# Mutations in an antibody Fv against an Enterobacteriaceae DNA-binding transcriptional regulator

The target, a DNA-binding transcriptional regulator from Enterobacteriaceae (possibly a single domain): MQLIGHNSYEQIRATLLSMIDWNEELRSRIGVMNYIHQRTRISRSVVAEVLAALRKGGYIEMNKGKLVAINRLPSEY

The starting Fv, with heavy (HC) and light (LC) chains each numbered sequentially: VH: EVKLLESGGGLVQPGGSLKLSCAASGFTFSKSSMNWVRQAPGKGLEWIGEIFRGNDVTNYTPSLKDKFIISRDNAKNTLYLQMIKVRSEDTALYYCVRAKNYYYPFGSWGQGTLVTVSA VL: QAVVTQESALTTSPGETVTLTCRSSTGAVSEGQGANWVQEKPDHLFTGLIGGTSKRVPGVPARFSGSLIGDKAALTITGAQTEDEAIYFCALDYSHHWVFGGGTKLTVL

The predicted pose of the binder on its target:
């Protein structure tokens, strides 16, 4: 398990927010983990850990690796 | 057209309980997060709490956490606010507020239902 | 609990530019606090104007804009109109709850 720095969470958060502006068709086709990894260069294991925590808290919803909804994104991890 | 209709307000004595309802139409209720906001006479707005779409997670203004319970019934397109042991300072118009998306938590407002707490 | 502070009242004239501010007791307002602006007209008619600090709700006139100015969130009305006379509330997100400011009564004379 890797430690999650403030800067890493902030970049993942900003990337998730940028996806809100996509139409639903595009969001349904792009894997969230891969997209965040490619855009931020943050390791897949760190991205997966953050996404899992956000899903567990109900902050985001995902289906088959795709982003369905963002309910709330805390400003700090 | 989004419509939110609050009901269940009225006179209640201090220490009493009251359950407010909000009937929703014009959107997919189960896909919208919802809020309760109140406005005491001659005062500003106070956010009471929210309930998320999809998972029914609730959050409350910390000082109000033990005074209110927010719930929803997606089959009936209805949002609820349970008020517990009301006090005179709970006298207010209570608004049902629909979040349009992440950016607009306060996108659509109902007309409010008046709760008056009087001995 | 955090306190959100707004000017209690401002006066402007038709055609003028006016800026309303929204201050957090916890420090500088950040983009992540997602400042929202809501207009109240008589009788208790509430309309969302701005969310996410600067995103105009669809249908809201372009003269309304949101931003961060210094340590505060701001609502700017460029070319105020008489129908803009209203009470304006801001709300800031404190991660798990929203806090509304006290509201600014805008008079347009």
């Amino acid at each position: 398990m890797q430690l999650i720095g403030h800067n890493s969470y902030e970049q993942i958060r900003a990337t998730l927010l940028s996806m809100i502006d996509w139409n639903e068709e595009l969001r349904s086709r792009i894997g969230v983990m891969n997209y965040i990894h490619q855009r931020t260069r943050i390791s897949r294991s760190v991205v997966a850990e953050v996404l899992a925590a956000l899903r567990k808290g109900g902050y985001i919803e995902m289906n088959k690796g795709k982003l369905v909804a963002i309910n709330r994104l805390p400003s700090e991890y | 057209e989004v419509k939110l209709l609050e009901s269940g307000g009225g006179l209640v004595q201090p220490g009493g309980s009251l359950k407010l309802s909000c009937a929703a139409s014009g959107f997919t209720f189960s896909k919208s997060s919802m809020n309760w906001v109140r406005q005491a006479p001659g005062k500003g707005l106070e956010w009471i709490g929210e309930i998320f779409r999809g998972n029914d997670v609730t959050n409350y203004t910390p000082s109000l956490k033990d005074k209110f319970i927010i719930s929803r019934d997606n089959a009936k397109n209805t949002l609820y606010l349970q008020m517990i042991k009301v006090r005179s300072e709970d006298t207010a118009l209570y608004y049902c507020v629909r979040a349009k998306n992440y950016y607009y938590p306060f996108g659509s407002w109902g007309q409010g239902t008046l709760v008056t707490v009087s001995a | 609990q955090a306190v959100v502070t707004q000017e209690s009242a401002l006066t402007t004239s038709p055609g003028e530019t006016v800026t309303l501010t929204c201050r957090s007791s916890t420090g500088a307002v950040s983009e992540g606090q997602g400042a929202n602006w809501v207009q109240e007209k008589p009788d208790h008619l509430f309309t969302g104007l701005i969310g996410g600090t600067s995103k105009r709700v669809p249908g809201v006139p372009a003269r309304f804009s949101g931003s961060l100015i210094g340590d505060k969130a701001a609502l700017t009305i460029t070319g105020a109109q008489t129908e803009d006379e209203a009470i304006y509330f801001c709300a800031l997100d404190y991660s798990h709850h929203w806090v509304f400011g006290g509201g600014t009564k805008l008079t347009v004379l």

All structures and changes in binding described here are computational predictions, not laboratory measurements.

## HC phenylalanine 52 to lysine

Predicted affinity falls sharply with this mutation. The original ring packs against target Asn71 and Arg72, whereas the mutant cannot be placed reliably on the target. Lysine probably fails to replace that flat surface, and brings a positive charge close to the arginine.

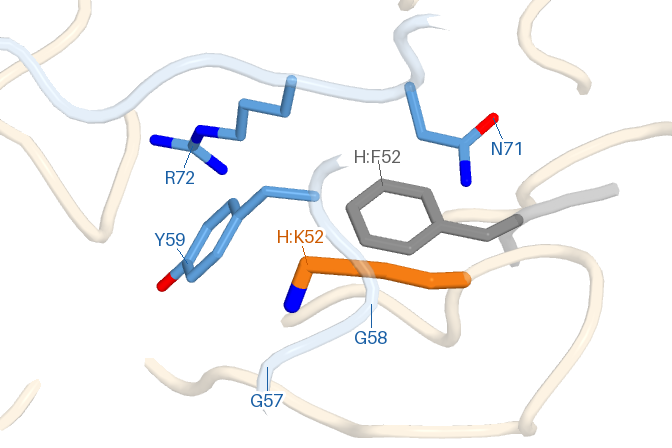
HC phenylalanine 52 (gray) to lysine (orange), with target residues including Asn71 and Arg72 in blue. Dashes in these pictures mark polar contacts in a single prediction; only those that persist from model to model count as bonds in the text.

## HC tyrosine 103 to tryptophan and LC serine 95 to glycine

Together these give a predicted gain, and the mutant becomes the parent sequence. HC Trp103 rests on target Ile20, as the tyrosine did, while LC Gly95 gives up hydrogen bonds to target Arg72 and Ser75. Elsewhere, HC Asn55 gains a hydrogen bond to target Glu61, and HC Tyr102 loses one to Arg13 but packs on Asn71. Neither mutation can be credited alone.

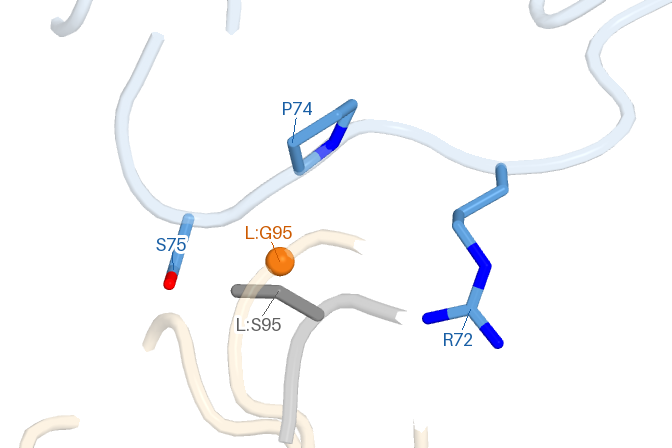
LC serine 95 to glycine, beside target Arg72, Pro74 and Ser75.

## HC valine 57 to arginine and HC tryptophan 103 to tyrosine

This pair is predicted to be harmful. The arginine reaches the backbone of target Lys56 and packs on Gly57, which valine only grazed, but the restored tyrosine scarcely meets target Ile20. Weaker hydrophobic packing may be responsible, although a positive charge near Lys56 could also contribute.

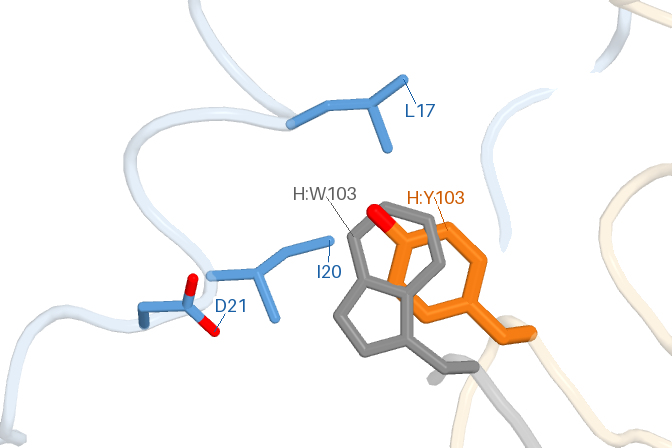
HC tryptophan 103 to tyrosine, near target Leu17, Ile20 and Asp21.

## HC arginine 53 to tyrosine

The result is a predicted loss. In the parent sequence, the arginine lightly touches target Glu61, Ala69 and Asn71; tyrosine brushes only the latter two. Even a loosely held positive charge may be useful near the glutamate.

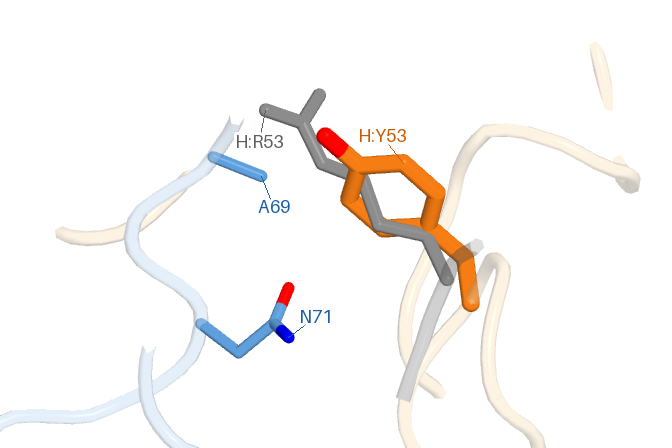
HC arginine 53 to tyrosine, beside target Ala69 and Asn71.

## HC arginine 53 to asparagine and HC tyrosine 102 to glutamine

Predicted affinity falls for this mutant. HC Asn53 hydrogen-bonds to target Asn71, but HC Gln102 gives up the ring's broad packing on target Leu17, Ile20 and Ile70 through Leu73. A polar amide seems poorly matched to this largely hydrophobic patch, though the charge removed from HC position 53 may matter too.

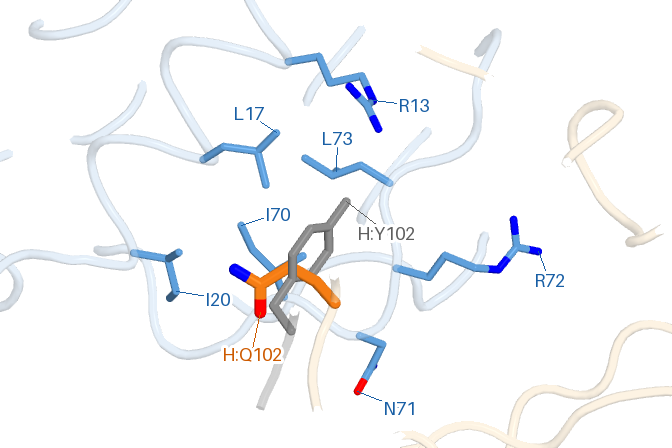
HC tyrosine 102 to glutamine, among target Leu17, Ile20 and Ile70 through Leu73.

## HC serine 33 to leucine and LC aspartate 93 to tyrosine

The combination is predicted to be harmless but brings no advantage, so it is set aside. Leucine packs on target Asn71, which serine hardly reached, and tyrosine exchanges a salt bridge with target Arg72 for packing. The added surface may offset the lost polar contacts, including hydrogen bonds to target Glu61 and Arg13.

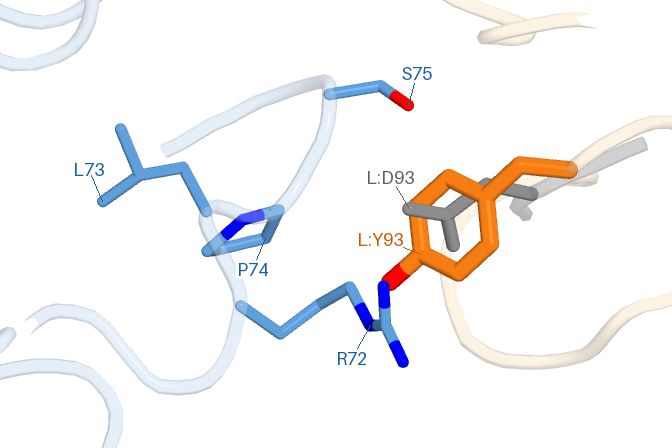
LC aspartate 93 to tyrosine, beside target Arg72 through Ser75.

## HC asparagine 55 to histidine and LC tryptophan 98 to aspartate

Predicted affinity holds about level, and the parent sequence stays. Histidine loses the asparagine's hydrogen bonds to target Glu61 and the Gly58 backbone. Meanwhile, aspartate forms a salt bridge with target Arg72, which tryptophan only skimmed. The two effects may cancel.

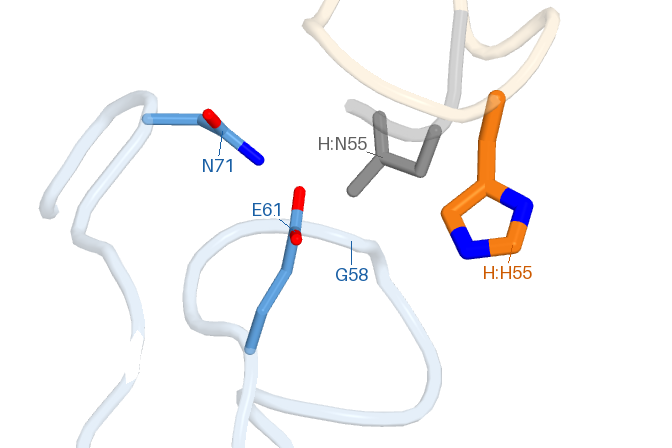
HC asparagine 55 to histidine, near target Gly58, Glu61 and Asn71.

## HC tyrosine 102 to isoleucine

There is little predicted change, and the mutation is not retained. Isoleucine keeps the packing on target Ile20, Arg72 and Leu73 but loses that on Leu17, Ile70 and Asn71. Neighboring HC Trp103 takes up Leu17. A smaller hydrophobic side chain therefore appears sufficient here, perhaps because its neighbor compensates.

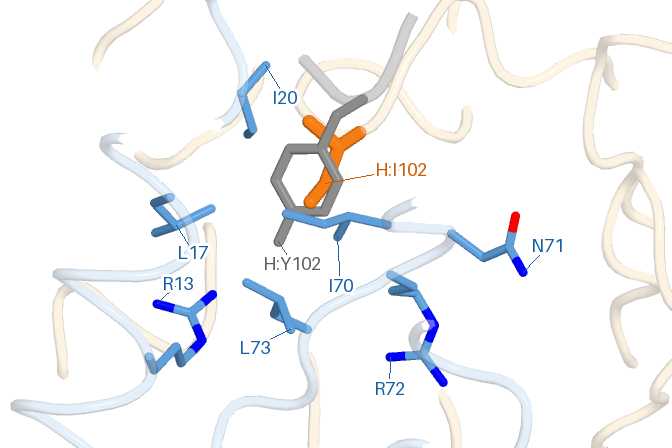
HC tyrosine 102 to isoleucine, facing target Leu17, Ile20, Arg72 and Leu73.

## HC arginine 53 to aspartate and HC asparagine 59 to tyrosine

These mutations produce a predicted loss. The tyrosine improves on asparagine's faint contacts, packing on target Gly57 and Tyr59 and hydrogen-bonding to the Gly57 backbone. The aspartate, however, puts a negative charge near target Glu61, and repulsion may outweigh the new contacts.

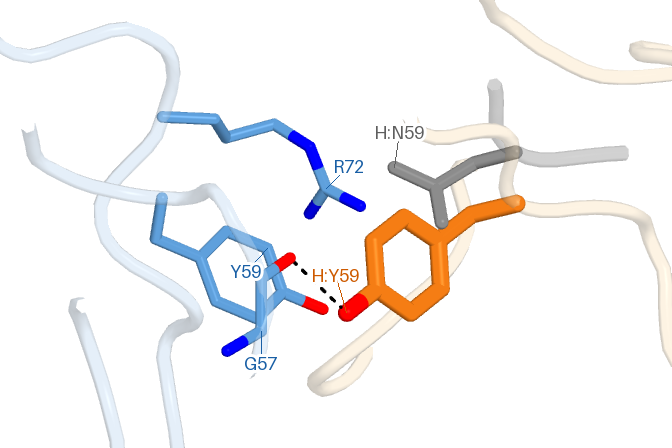
HC asparagine 59 to tyrosine, beside target Gly57, Tyr59 and Arg72.

## LC glycine 32 to leucine and LC aspartate 93 to glutamine

Predicted affinity rises, and both mutations enter the parent sequence. Where glycine offered a backbone hydrogen bond to target Arg13, leucine packs against Glu10, Arg13 and Ser75. Glutamine replaces the salt bridge with hydrogen bonds to target Arg72 and the Leu73 backbone, and packs on Arg72, Pro74 and Ser75. The pair plausibly succeeds by fitting more of the target's surface.

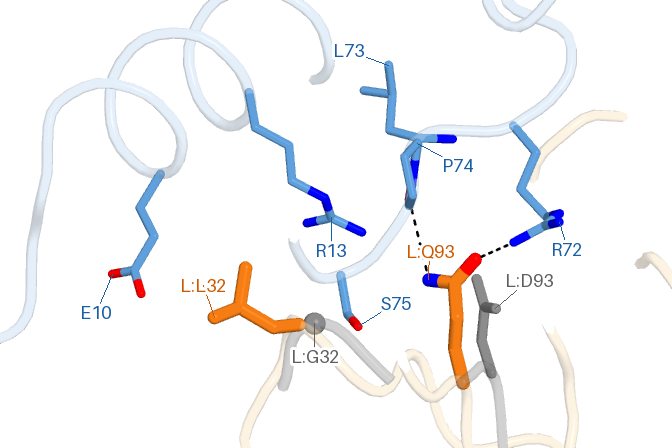
LC glycine 32 to leucine and LC aspartate 93 to glutamine, with target Glu10, Arg13 and Arg72 through Ser75.

## HC glutamate 50 to threonine and HC tyrosine 102 to arginine

A large predicted loss follows, with no dependable binding pose. Threonine cannot make the glutamate's salt bridge with target Arg72, and arginine introduces charge where tyrosine covered target Leu17, Ile20, Ile70, Arg72 and Leu73. Either change could be disruptive.

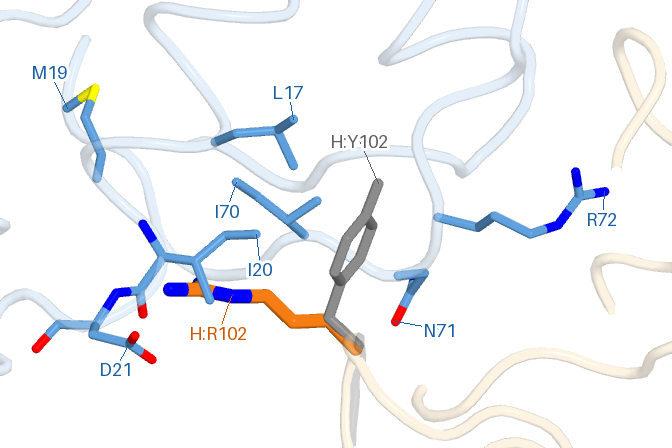
HC tyrosine 102 to arginine, superimposed on the parent's pose near target Leu17, Ile20 and Arg72.

## HC arginine 53 to tyrosine in the updated parent sequence

This time the mutation is predicted to be very harmful. The arginine now forms a salt bridge with target Glu61 and a hydrogen bond to Asn71, while tyrosine again only brushes Ala69 and Asn71. The penalty is probably greater because there is more to lose.

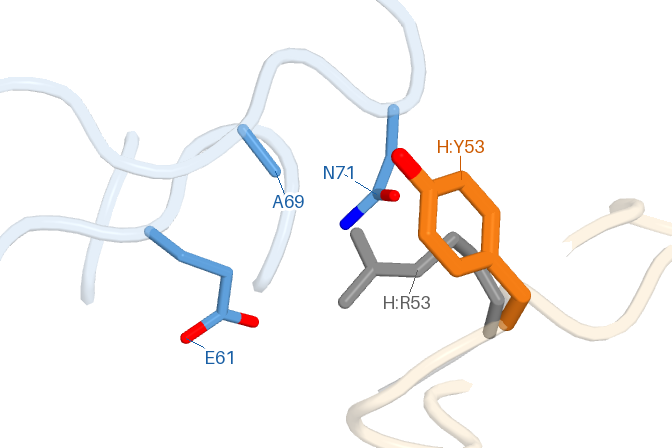
HC arginine 53 to tyrosine, near target Glu61, Ala69 and Asn71.

## HC asparagine 55 to proline and HC threonine 58 to lysine

Predicted affinity falls steeply. Proline abolishes the hydrogen bonds to target Gly58 and Glu61, and HC Arg53 loses its bond to target Asn71. Neither residue at HC position 58 makes lasting contact. Proline's rigid backbone may distort this loop, although the lysine cannot be excluded as a cause.

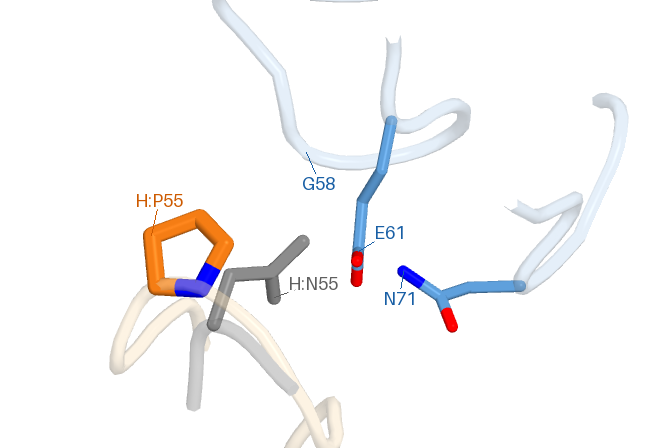
HC asparagine 55 to proline, near target Gly58, Glu61 and Asn71.

## HC glycine 54 to tyrosine and HC asparagine 55 to arginine

This mutant shows a predicted loss. Tyrosine adds packing on target Gly58 and Glu61, but arginine bonds to the target Lys56 backbone in place of asparagine's two partners. HC Arg53 again loses its bond to target Asn71, suggesting that the bulkier pair unsettles the loop.

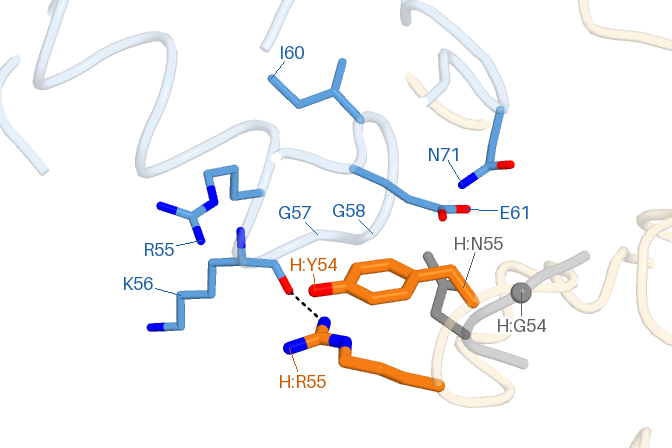
HC glycine 54 to tyrosine and HC asparagine 55 to arginine, beside target Lys56, Gly58 and Glu61.

## LC tyrosine 94 to isoleucine

The mutation is predicted to be helpful and is kept. Both side chains only graze target Ser75. Elsewhere, HC Tyr102 regains packing on target Asn71, and HC Asn59 loses a hydrogen bond to target Tyr59. These contacts do not clearly explain the gain.

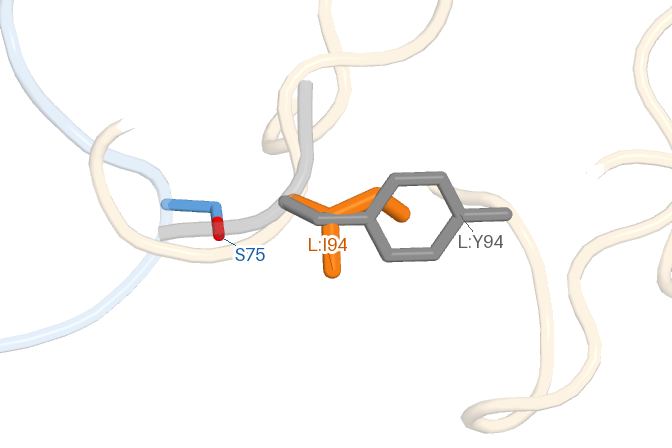
LC tyrosine 94 to isoleucine, beside target Ser75.

## The resulting design and the target's preferences

The best design carries HC Trp103 and LC Leu32, Gln93, Ile94 and Gly95, with a confidently modelled interface and a large predicted gain over the start.

Its sequence is: VH: EVKLLESGGGLVQPGGSLKLSCAASGFTFSKSSMNWVRQAPGKGLEWIGEIFRGNDVTNYTPSLKDKFIISRDNAKNTLYLQMIKVRSEDTALYYCVRAKNYWYPFGSWGQGTLVTVSA VL: QAVVTQESALTTSPGETVTLTCRSSTGAVSELQGANWVQEKPDHLFTGLIGGTSKRVPGVPARFSGSLIGDKAALTITGAQTEDEAIYFCALQIGHHWVFGGGTKLTVL

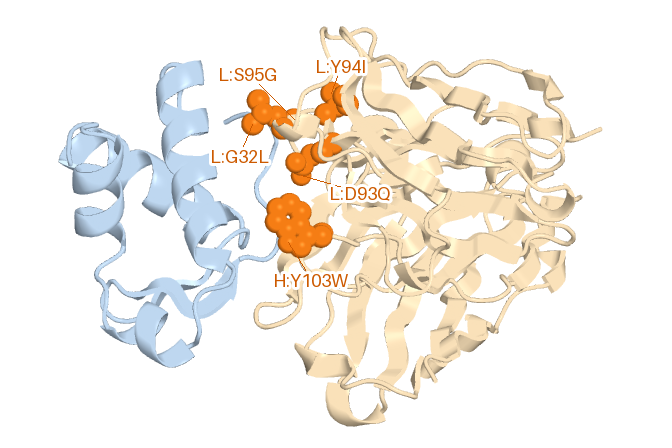
The final complex, with the target pale blue, the binder pale orange and mutated side chains as orange spheres.

The predictions favor surrounding target Arg72 with an acid at HC 50, an aromatic ring at HC 52 and a polar glutamine at LC 93. Target Leu17, Ile20 and Ile70 suit hydrophobic cover from HC 102, where tyrosine serves and isoleucine is tolerated. Target Glu61 is best met by HC Arg53, supported by hydrogen bonds from HC Asn55. LC Leu32 extends the packing to target Glu10 and Arg13, while LC His96 engages target Tyr59, Pro74 and Tyr77.

The clearest changes to avoid are lysine at HC 52 and replacement of HC Arg53. Paired mutations also argue, less directly, against removing HC Glu50, placing glutamine or arginine at HC 102, and putting proline or arginine at HC 55.